Biochemist: The target is a PaaI family thioesterase from Acetobacteraceae: MDELRGFASHLSALLGFQMLEWREGLARILCEIRPHHLNRAEIIHGGVLMALLDEAGAAAGVYAPEHEKRRHSVTVSLNCQFTGRAQSGRVIATGGVISHGRTLYFSRSEVRDEAGNLLAFGASTHRWRRGDQRAAG

The starting minibinder is: GPFLEEGLTPEEDFRLALKAVRGIRRYERENPSPYSEEFYELAIQSVAQVYGPEIAARAVEAA

Predicted starting complex, target first:
Amino acid sequence: MDELRGFASHLSALLGFQMLEWREGLARILCEIRPHHLNRAEIIHGGVLMALLDEAGAAAGVYAPEHEKRRHSVTVSLNCQFTGRAQSGRVIATGGVISHGRTLYFSRSEVRDEAGNLLAFGASTHRWRRGDQRAAG
Amino acid sequence: GPFLEEGLTPEEDFRLALKAVRGIRRYERENPSPYSEEFYELAIQSVAQVYGPEIAARAVEAA
Repeated sequence: MDELRGFASHLSALLGFQMLEWREGLARILCEIRPHHLNRAEIIHGGVLMALLDEAGAAAGVYAPEHEKRRHSVTVSLNCQFTGRAQSGRVIATGGVISHGRTLYFSRSEVRDEAGNLLAFGASTHRWRRGDQRAAG
Repeated sequence: GPFLEEGLTPEEDFRLALKAVRGIRRYERENPSPYSEEFYELAIQSVAQVYGPEIAARAVEAA
């Protein structure tokens, strides 16, 4: 399944994240809000928004076409701000690679609701697993 | 930093930091946003976490 190839983790599967679009330097991830995503105020939990930012930012730098070896990375840092609330419906996280060095890449990420309202944005740093480095366009 | 593979010289670290800062500025120009200043601050923080504050400051000045 497209949503599980090479991006999935136990956490992303538990939270119900689905890959909507995945190509070199870009990832878009869908989450349909469920009660277990909500905090006590009945709005999407900040931790869920952070998980979406992290997954999208990381996935953007590790895309591999089906005929190539899967790539992996670990998050070194995630800095973010929360800018909006959502209680139901779908949210989409978009991650994009903005630059890379020898072993690291820098990503921007954001989460928006279906109406386009910004819920969170972040800047993150990810380190490729040794042997998984490649140039990003 | 503790997460870096430190095979590079300080001069190479500066070049990589400069590349990152230039990439951040290009992204901001191509993707205007009411949060552009806030994103810039977060992204520069990421560069400083990787290369250290002195190299990051040099890269910001040079970019």

Structural biologist: All structures and binding outcomes here are computed, not measured.

Biochemist: Does the binder variant p.Leu4Lys + p.Tyr35Leu retain, exceed or fall short of the starting design's binding?

Structural biologist: It is predicted to fall short. Both mutations sit in loops. Lys4 only grazes the target's Leu104, where leucine packed, and Leu35 keeps the target's Leu118 and Phe121 but loses Thr83. Reduced packing may explain it.

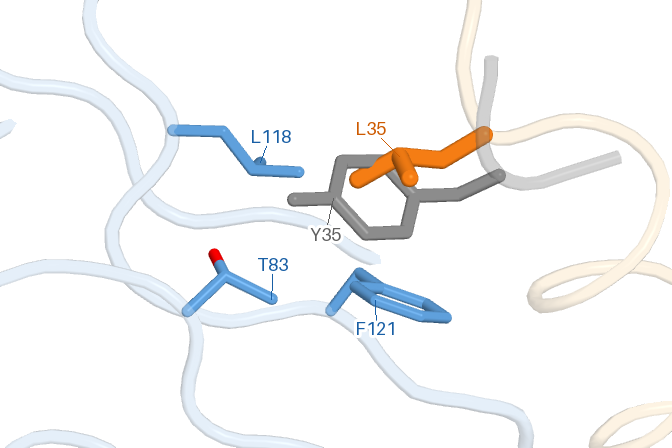
p.Tyr35Leu beside target Thr83, Leu118 and Phe121, with the old side chain gray, the new one orange and target residues blue. Here and below, any dashes link polar atoms that lie close in one sampled model; the discussion ignores those that don't recur across predictions.

Biochemist: Is p.Leu16Tyr + p.Gly23Ala stronger, weaker or unchanged?

Structural biologist: Stronger in the predictions, so it becomes the incumbent. Tyr16 rests on the target's Gly101, as leucine did, and Ala23 brushes its Ile98 and Ser99. Binder Glu12 gains a salt bridge to target Arg102. Alanine may also steady helix 1, but neither mutation is isolated.

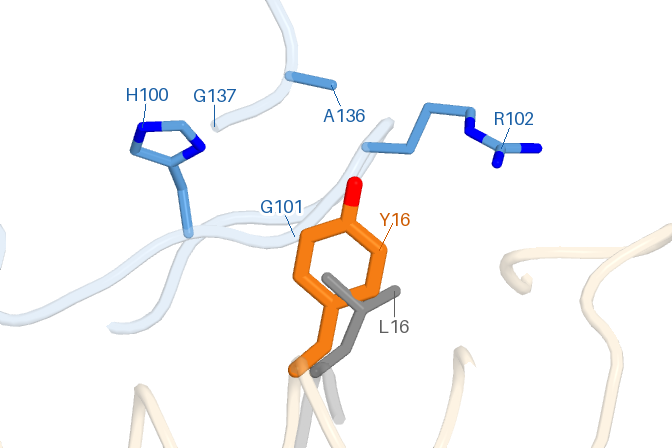
p.Leu16Tyr near target His100, Gly101 and Arg102.

Biochemist: Does p.Leu4Glu + p.Glu5Asp compromise binding?

Structural biologist: No, its predicted binding matches the incumbent's. Position 4 loses its faint contacts, and Asp5 gives up glutamate's hydrogen bonds to the target's backbone from Arg102 to Leu104. Binder Glu6 moves in, perhaps compensating.

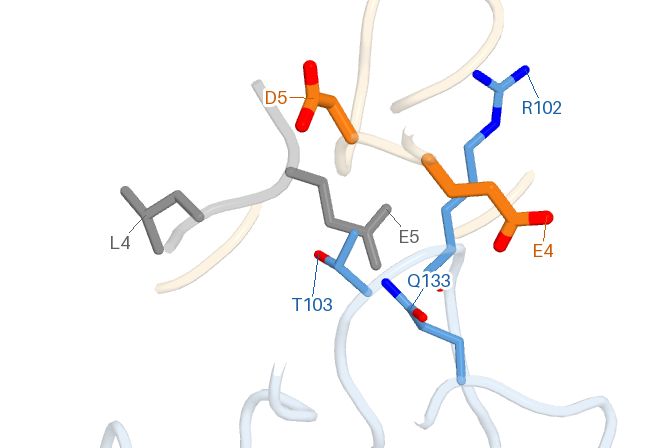
p.Leu4Glu + p.Glu5Asp near target Arg102 and Thr103, with the old binder laid onto the new pose.

Biochemist: Would p.Lys19Ser + p.Tyr35Asp be preferred over the incumbent?

Structural biologist: No, the incumbent is predicted to bind far better. Lys19 bonded to the backbone of target His100, and Tyr35 covered a largely hydrophobic patch that plausibly disfavors aspartate. The variant cannot be placed reliably, so its contacts are unknown.

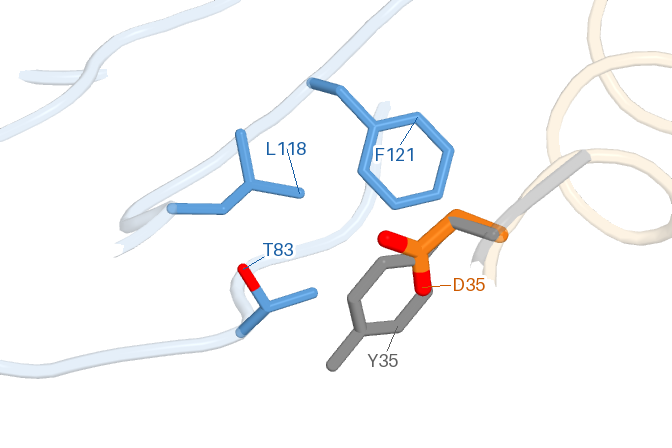
p.Tyr35Asp with target Thr83, Leu118 and Phe121.

Biochemist: What does p.Glu5Asp + p.Ser46Asn do to engagement?

Structural biologist: Probably nothing, by the prediction. In helix 2, Asn46 keeps serine's hydrogen bond to target Asn79 and adds bonds to Ser77 and the Ala123 backbone. Glu6 again stands in for Glu5, but the Glu12 salt bridge goes, so gains and losses may cancel.

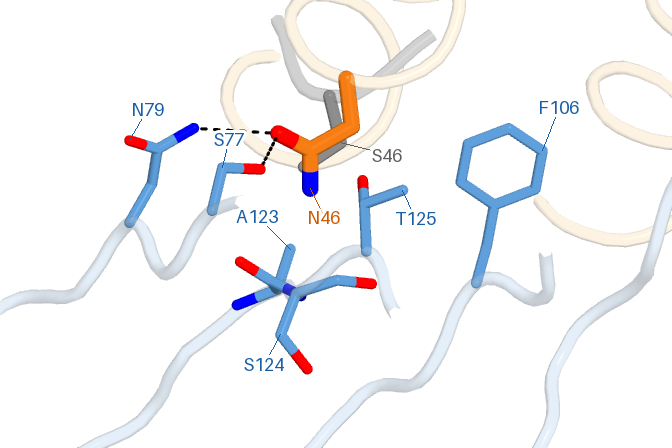
p.Ser46Asn among target Ser77, Asn79, Phe106 and Ala123.

Biochemist: Does p.Phe3Glu + p.Ser46Tyr retain, exceed or fall short of the incumbent's binding?

Structural biologist: It falls far short in the predictions. Phe3 had no stable contact to lose. Tyr46 lies against target Phe106 and Thr125, but both position 46 and binder Gln49 lose their hydrogen bonds to target Asn79. The ring may be too bulky for this polar site.

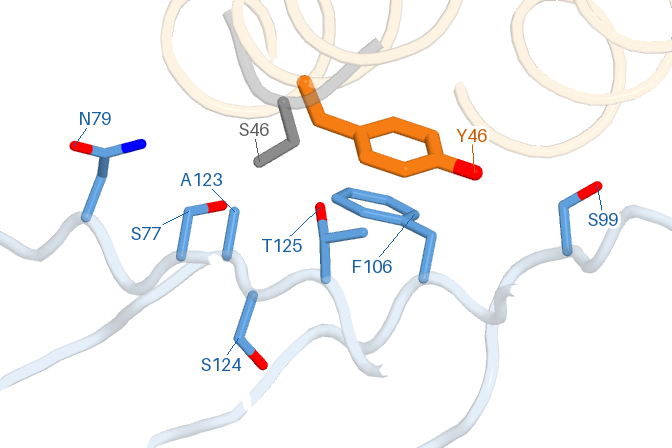
p.Ser46Tyr among target Asn79, Phe106 and Thr125.

Biochemist: Is p.Phe3Asp + p.Tyr16Leu stronger, weaker or unchanged?

Structural biologist: Unchanged, as modelled. Position 3 stays off the target, Leu16 only skims its Gly101, and Glu6 takes over contacts from Glu5. This hints that Tyr16 is dispensable.

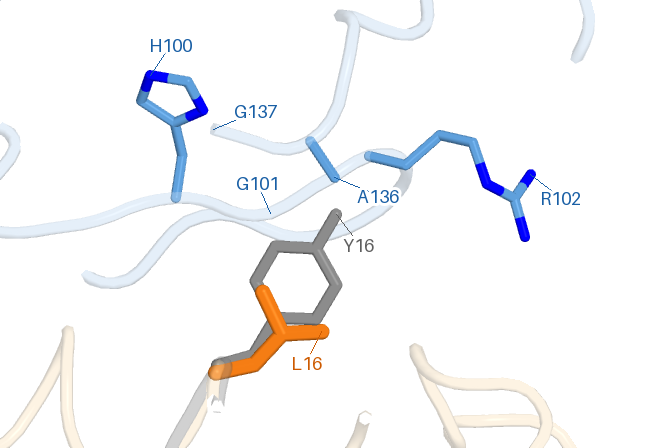
p.Tyr16Leu near target Gly101 and Arg102.

Biochemist: Does p.Ala23Pro + p.Tyr51Asp compromise binding?

Structural biologist: Yes, severely, in the predictions. Pro23 presses on target Ser99, Asp51 abandons tyrosine's packing on target Phe106, and the binder shifts. Proline may distort helix 1, and a carboxylate is a poor partner for that aromatic face.

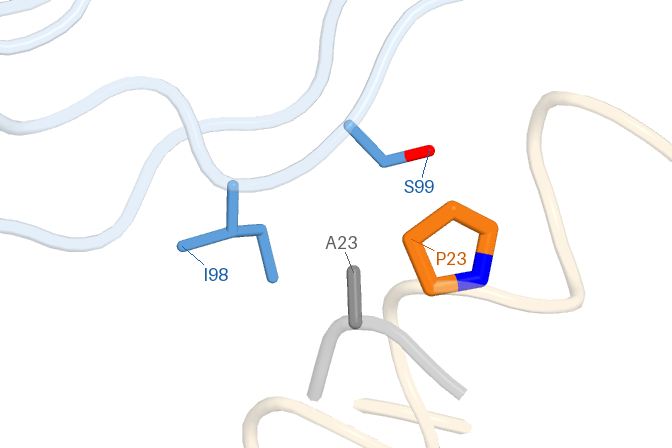
p.Ala23Pro beside target Ile98 and Ser99.

Biochemist: Would p.Glu5Lys + p.Phe39Ile be preferred?

Structural biologist: No, predicted binding is far better for the incumbent. Lys5 leaves the target, and although Glu6 steps in, the Glu12 salt bridge disappears. Ile39 keeps target Arg108 and Phe121 but loses Ala123. Positive charge near target Arg102, or the missing ring, could be responsible.

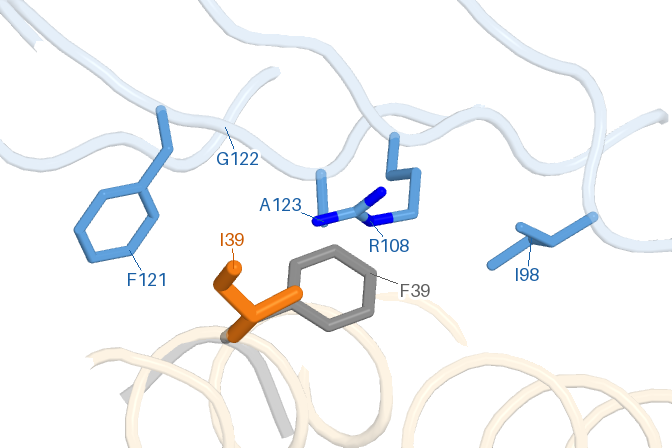
p.Phe39Ile among target Arg108, Phe121 and Ala123.

Biochemist: What is the consequence of p.Phe39Tyr + p.Gln45Thr?

Structural biologist: Probably stronger engagement by the prediction, and this becomes the incumbent. Tyr39 keeps a ring against target Arg108 and Phe121 but loses Ala123, while Thr45 largely withdraws from target Asn79. Binder Glu38 and Val47 gain packing on target Gln81 and Phe106, respectively. The mutated residues' own contacts don't explain the gain.

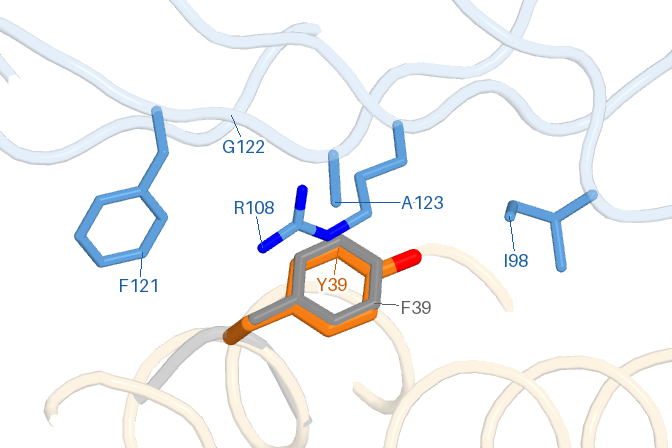
p.Phe39Tyr among target Arg108, Phe121 and Ala123.

Biochemist: Does p.Tyr35His + p.Ser46Gln retain, exceed or fall short of that?

Structural biologist: It is predicted to exceed it, and takes over as incumbent. His35 preserves tyrosine's packing. Where serine bonded only to target Asn79, Gln46 also bonds to Ser77, Thr125 and the backbone of Ala123 and Thr125. Its longer reach across the target's strands plausibly helps, though the mutations come together.

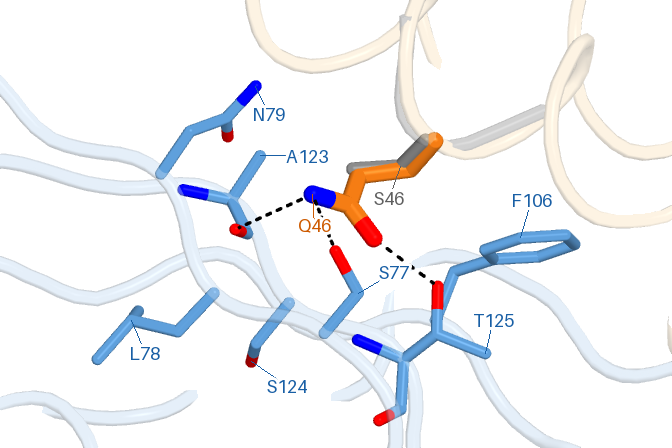
p.Ser46Gln among target Ser77, Asn79, Ala123 and Thr125.

Biochemist: Is p.Lys19Arg + p.Ala23Val stronger, weaker or unchanged?

Structural biologist: Much weaker, as computed. Arg19 keeps the bond to target His100 and adds one to Ser99, while Val23 still meets target Ile98. However, binder Leu8 and Tyr16 lose target Arg102, and binder Tyr27 loses Ile98. The larger side chains may unseat helix 1.

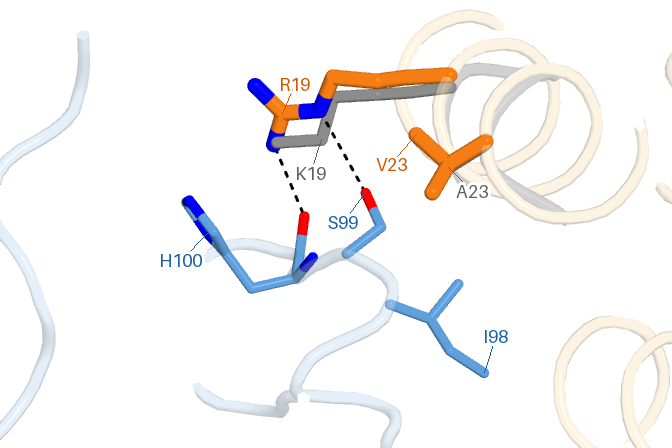
p.Lys19Arg + p.Ala23Val beside target Ile98, Ser99 and His100.

Biochemist: Does p.Leu4Ile + p.Lys19Tyr compromise binding?

Structural biologist: Yes, the predicted loss is large. Ile4 gives up packing on target Val76 and a backbone bond to Arg127. Tyr19 leans on target Ser99 without bonding to His100. Lysine's slender chain and terminal amine may fit there best.

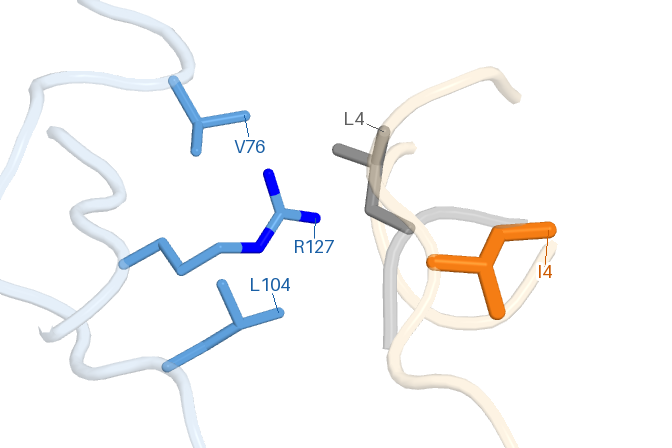
p.Leu4Ile near target Val76, Leu104 and Arg127.

Biochemist: Would p.Leu8Tyr + p.Ile24Lys be preferred?

Structural biologist: No, the predictions strongly favor the incumbent. Leu8 packed against target Arg102, and Ile24 lay just at the edge of target Ile98. No trustworthy binding arrangement emerges, so contacts can't explain it, though lysine might disturb the binder's own packing.

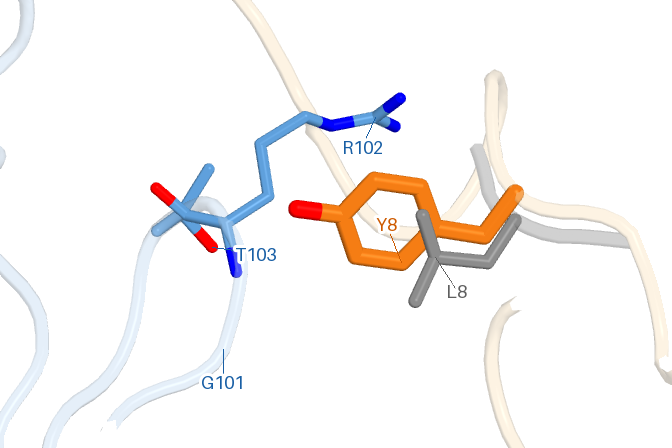
p.Leu8Tyr near target Gly101, Arg102 and Thr103, with the variant laid onto the earlier design's pose.

Biochemist: How does p.Glu5Leu + p.Tyr39Ser affect engagement?

Structural biologist: It probably weakens it, by the prediction. Leu5 loses glutamate's bonds to target Arg102 and Thr103. Ser39 still touches target Phe121 but trades ring packing on Arg108 for a hydrogen bond, perhaps a poor exchange.

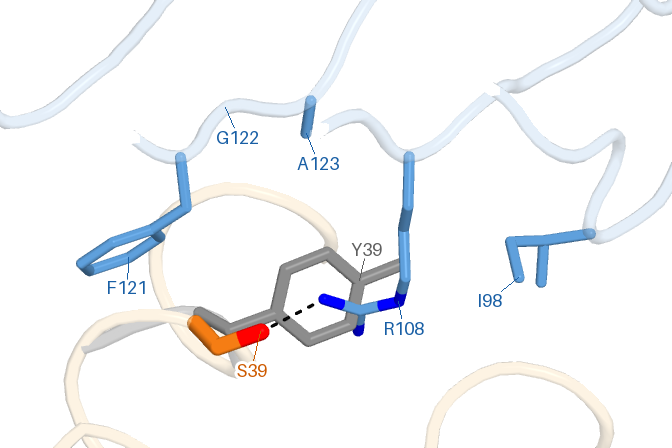
p.Tyr39Ser near target Arg108 and Phe121.

Biochemist: Does p.Glu5Gln + p.Glu38Gln retain, exceed or fall short of the incumbent's binding?

Structural biologist: It is predicted to retain it. Gln38 lies on target Phe121 as glutamate did. Gln5 loses the hydrogen bonds and merely brushes target Leu104, so those bonds and both charges appear expendable.

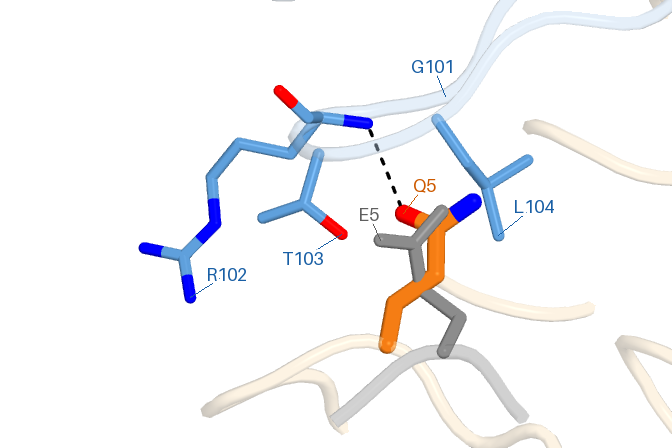
p.Glu5Gln near target Arg102, Thr103 and Leu104.

Biochemist: Is p.Tyr39Phe + p.Gln46Asn stronger, weaker or unchanged?

Structural biologist: Weaker in the predictions. Phe39 adds packing on target Ile98 and Ala123, but the shorter Asn46 no longer reaches target Ser124 or Thr125, and binder Leu42 loses its backbone bond to target Asn79. That suggests glutamine's length matters, although the lost tyrosine hydroxyl could contribute.

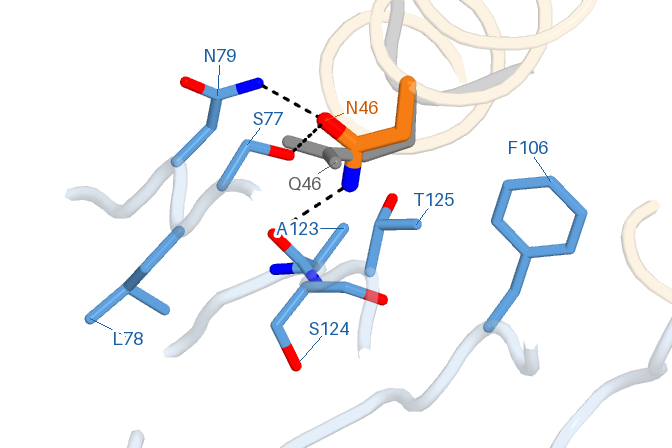
p.Gln46Asn among target Ser77, Asn79, Ser124 and Thr125.

Biochemist: Which design is best overall?

Structural biologist: The one carrying p.Leu16Tyr + p.Gly23Ala + p.Tyr35His + p.Phe39Tyr + p.Gln45Thr + p.Ser46Gln. It is predicted to bind far better than the start, with a confidently modelled interface.

Its sequence is: GPFLEEGLTPEEDFRYALKAVRAIRRYERENPSPHSEEYYELAITQVAQVYGPEIAARAVEAA

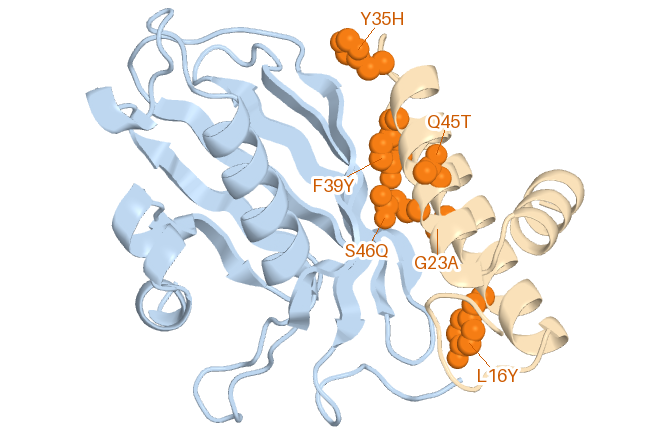
The final complex, with the target pale blue, the binder pale orange and side chains that differ from the start as orange spheres.

Biochemist: What does this target want from a binder?

Structural biologist: The predictions favor glutamine at binder position 46, bonding across target Ser77, Asn79, Ala123 and Thr125. Around it they favor rings at 35 and 39 and leucine at 42 against target Phe121, with Ala20, Val47, Val50 and Tyr51 covering target Phe106. Along helix 1, they favor Lys19 reaching the target's His100 backbone, a small alanine at 23 beside its Ile98, and Tyr27 against its Arg108. Binder positions 3, 5 and 38 tolerate some change.

With the caveat that mutations come in pairs, the predictions disfavor replacing Lys19, proline or valine at 23, aspartate at 35 or 51, losing the ring at 39, and tyrosine at 46.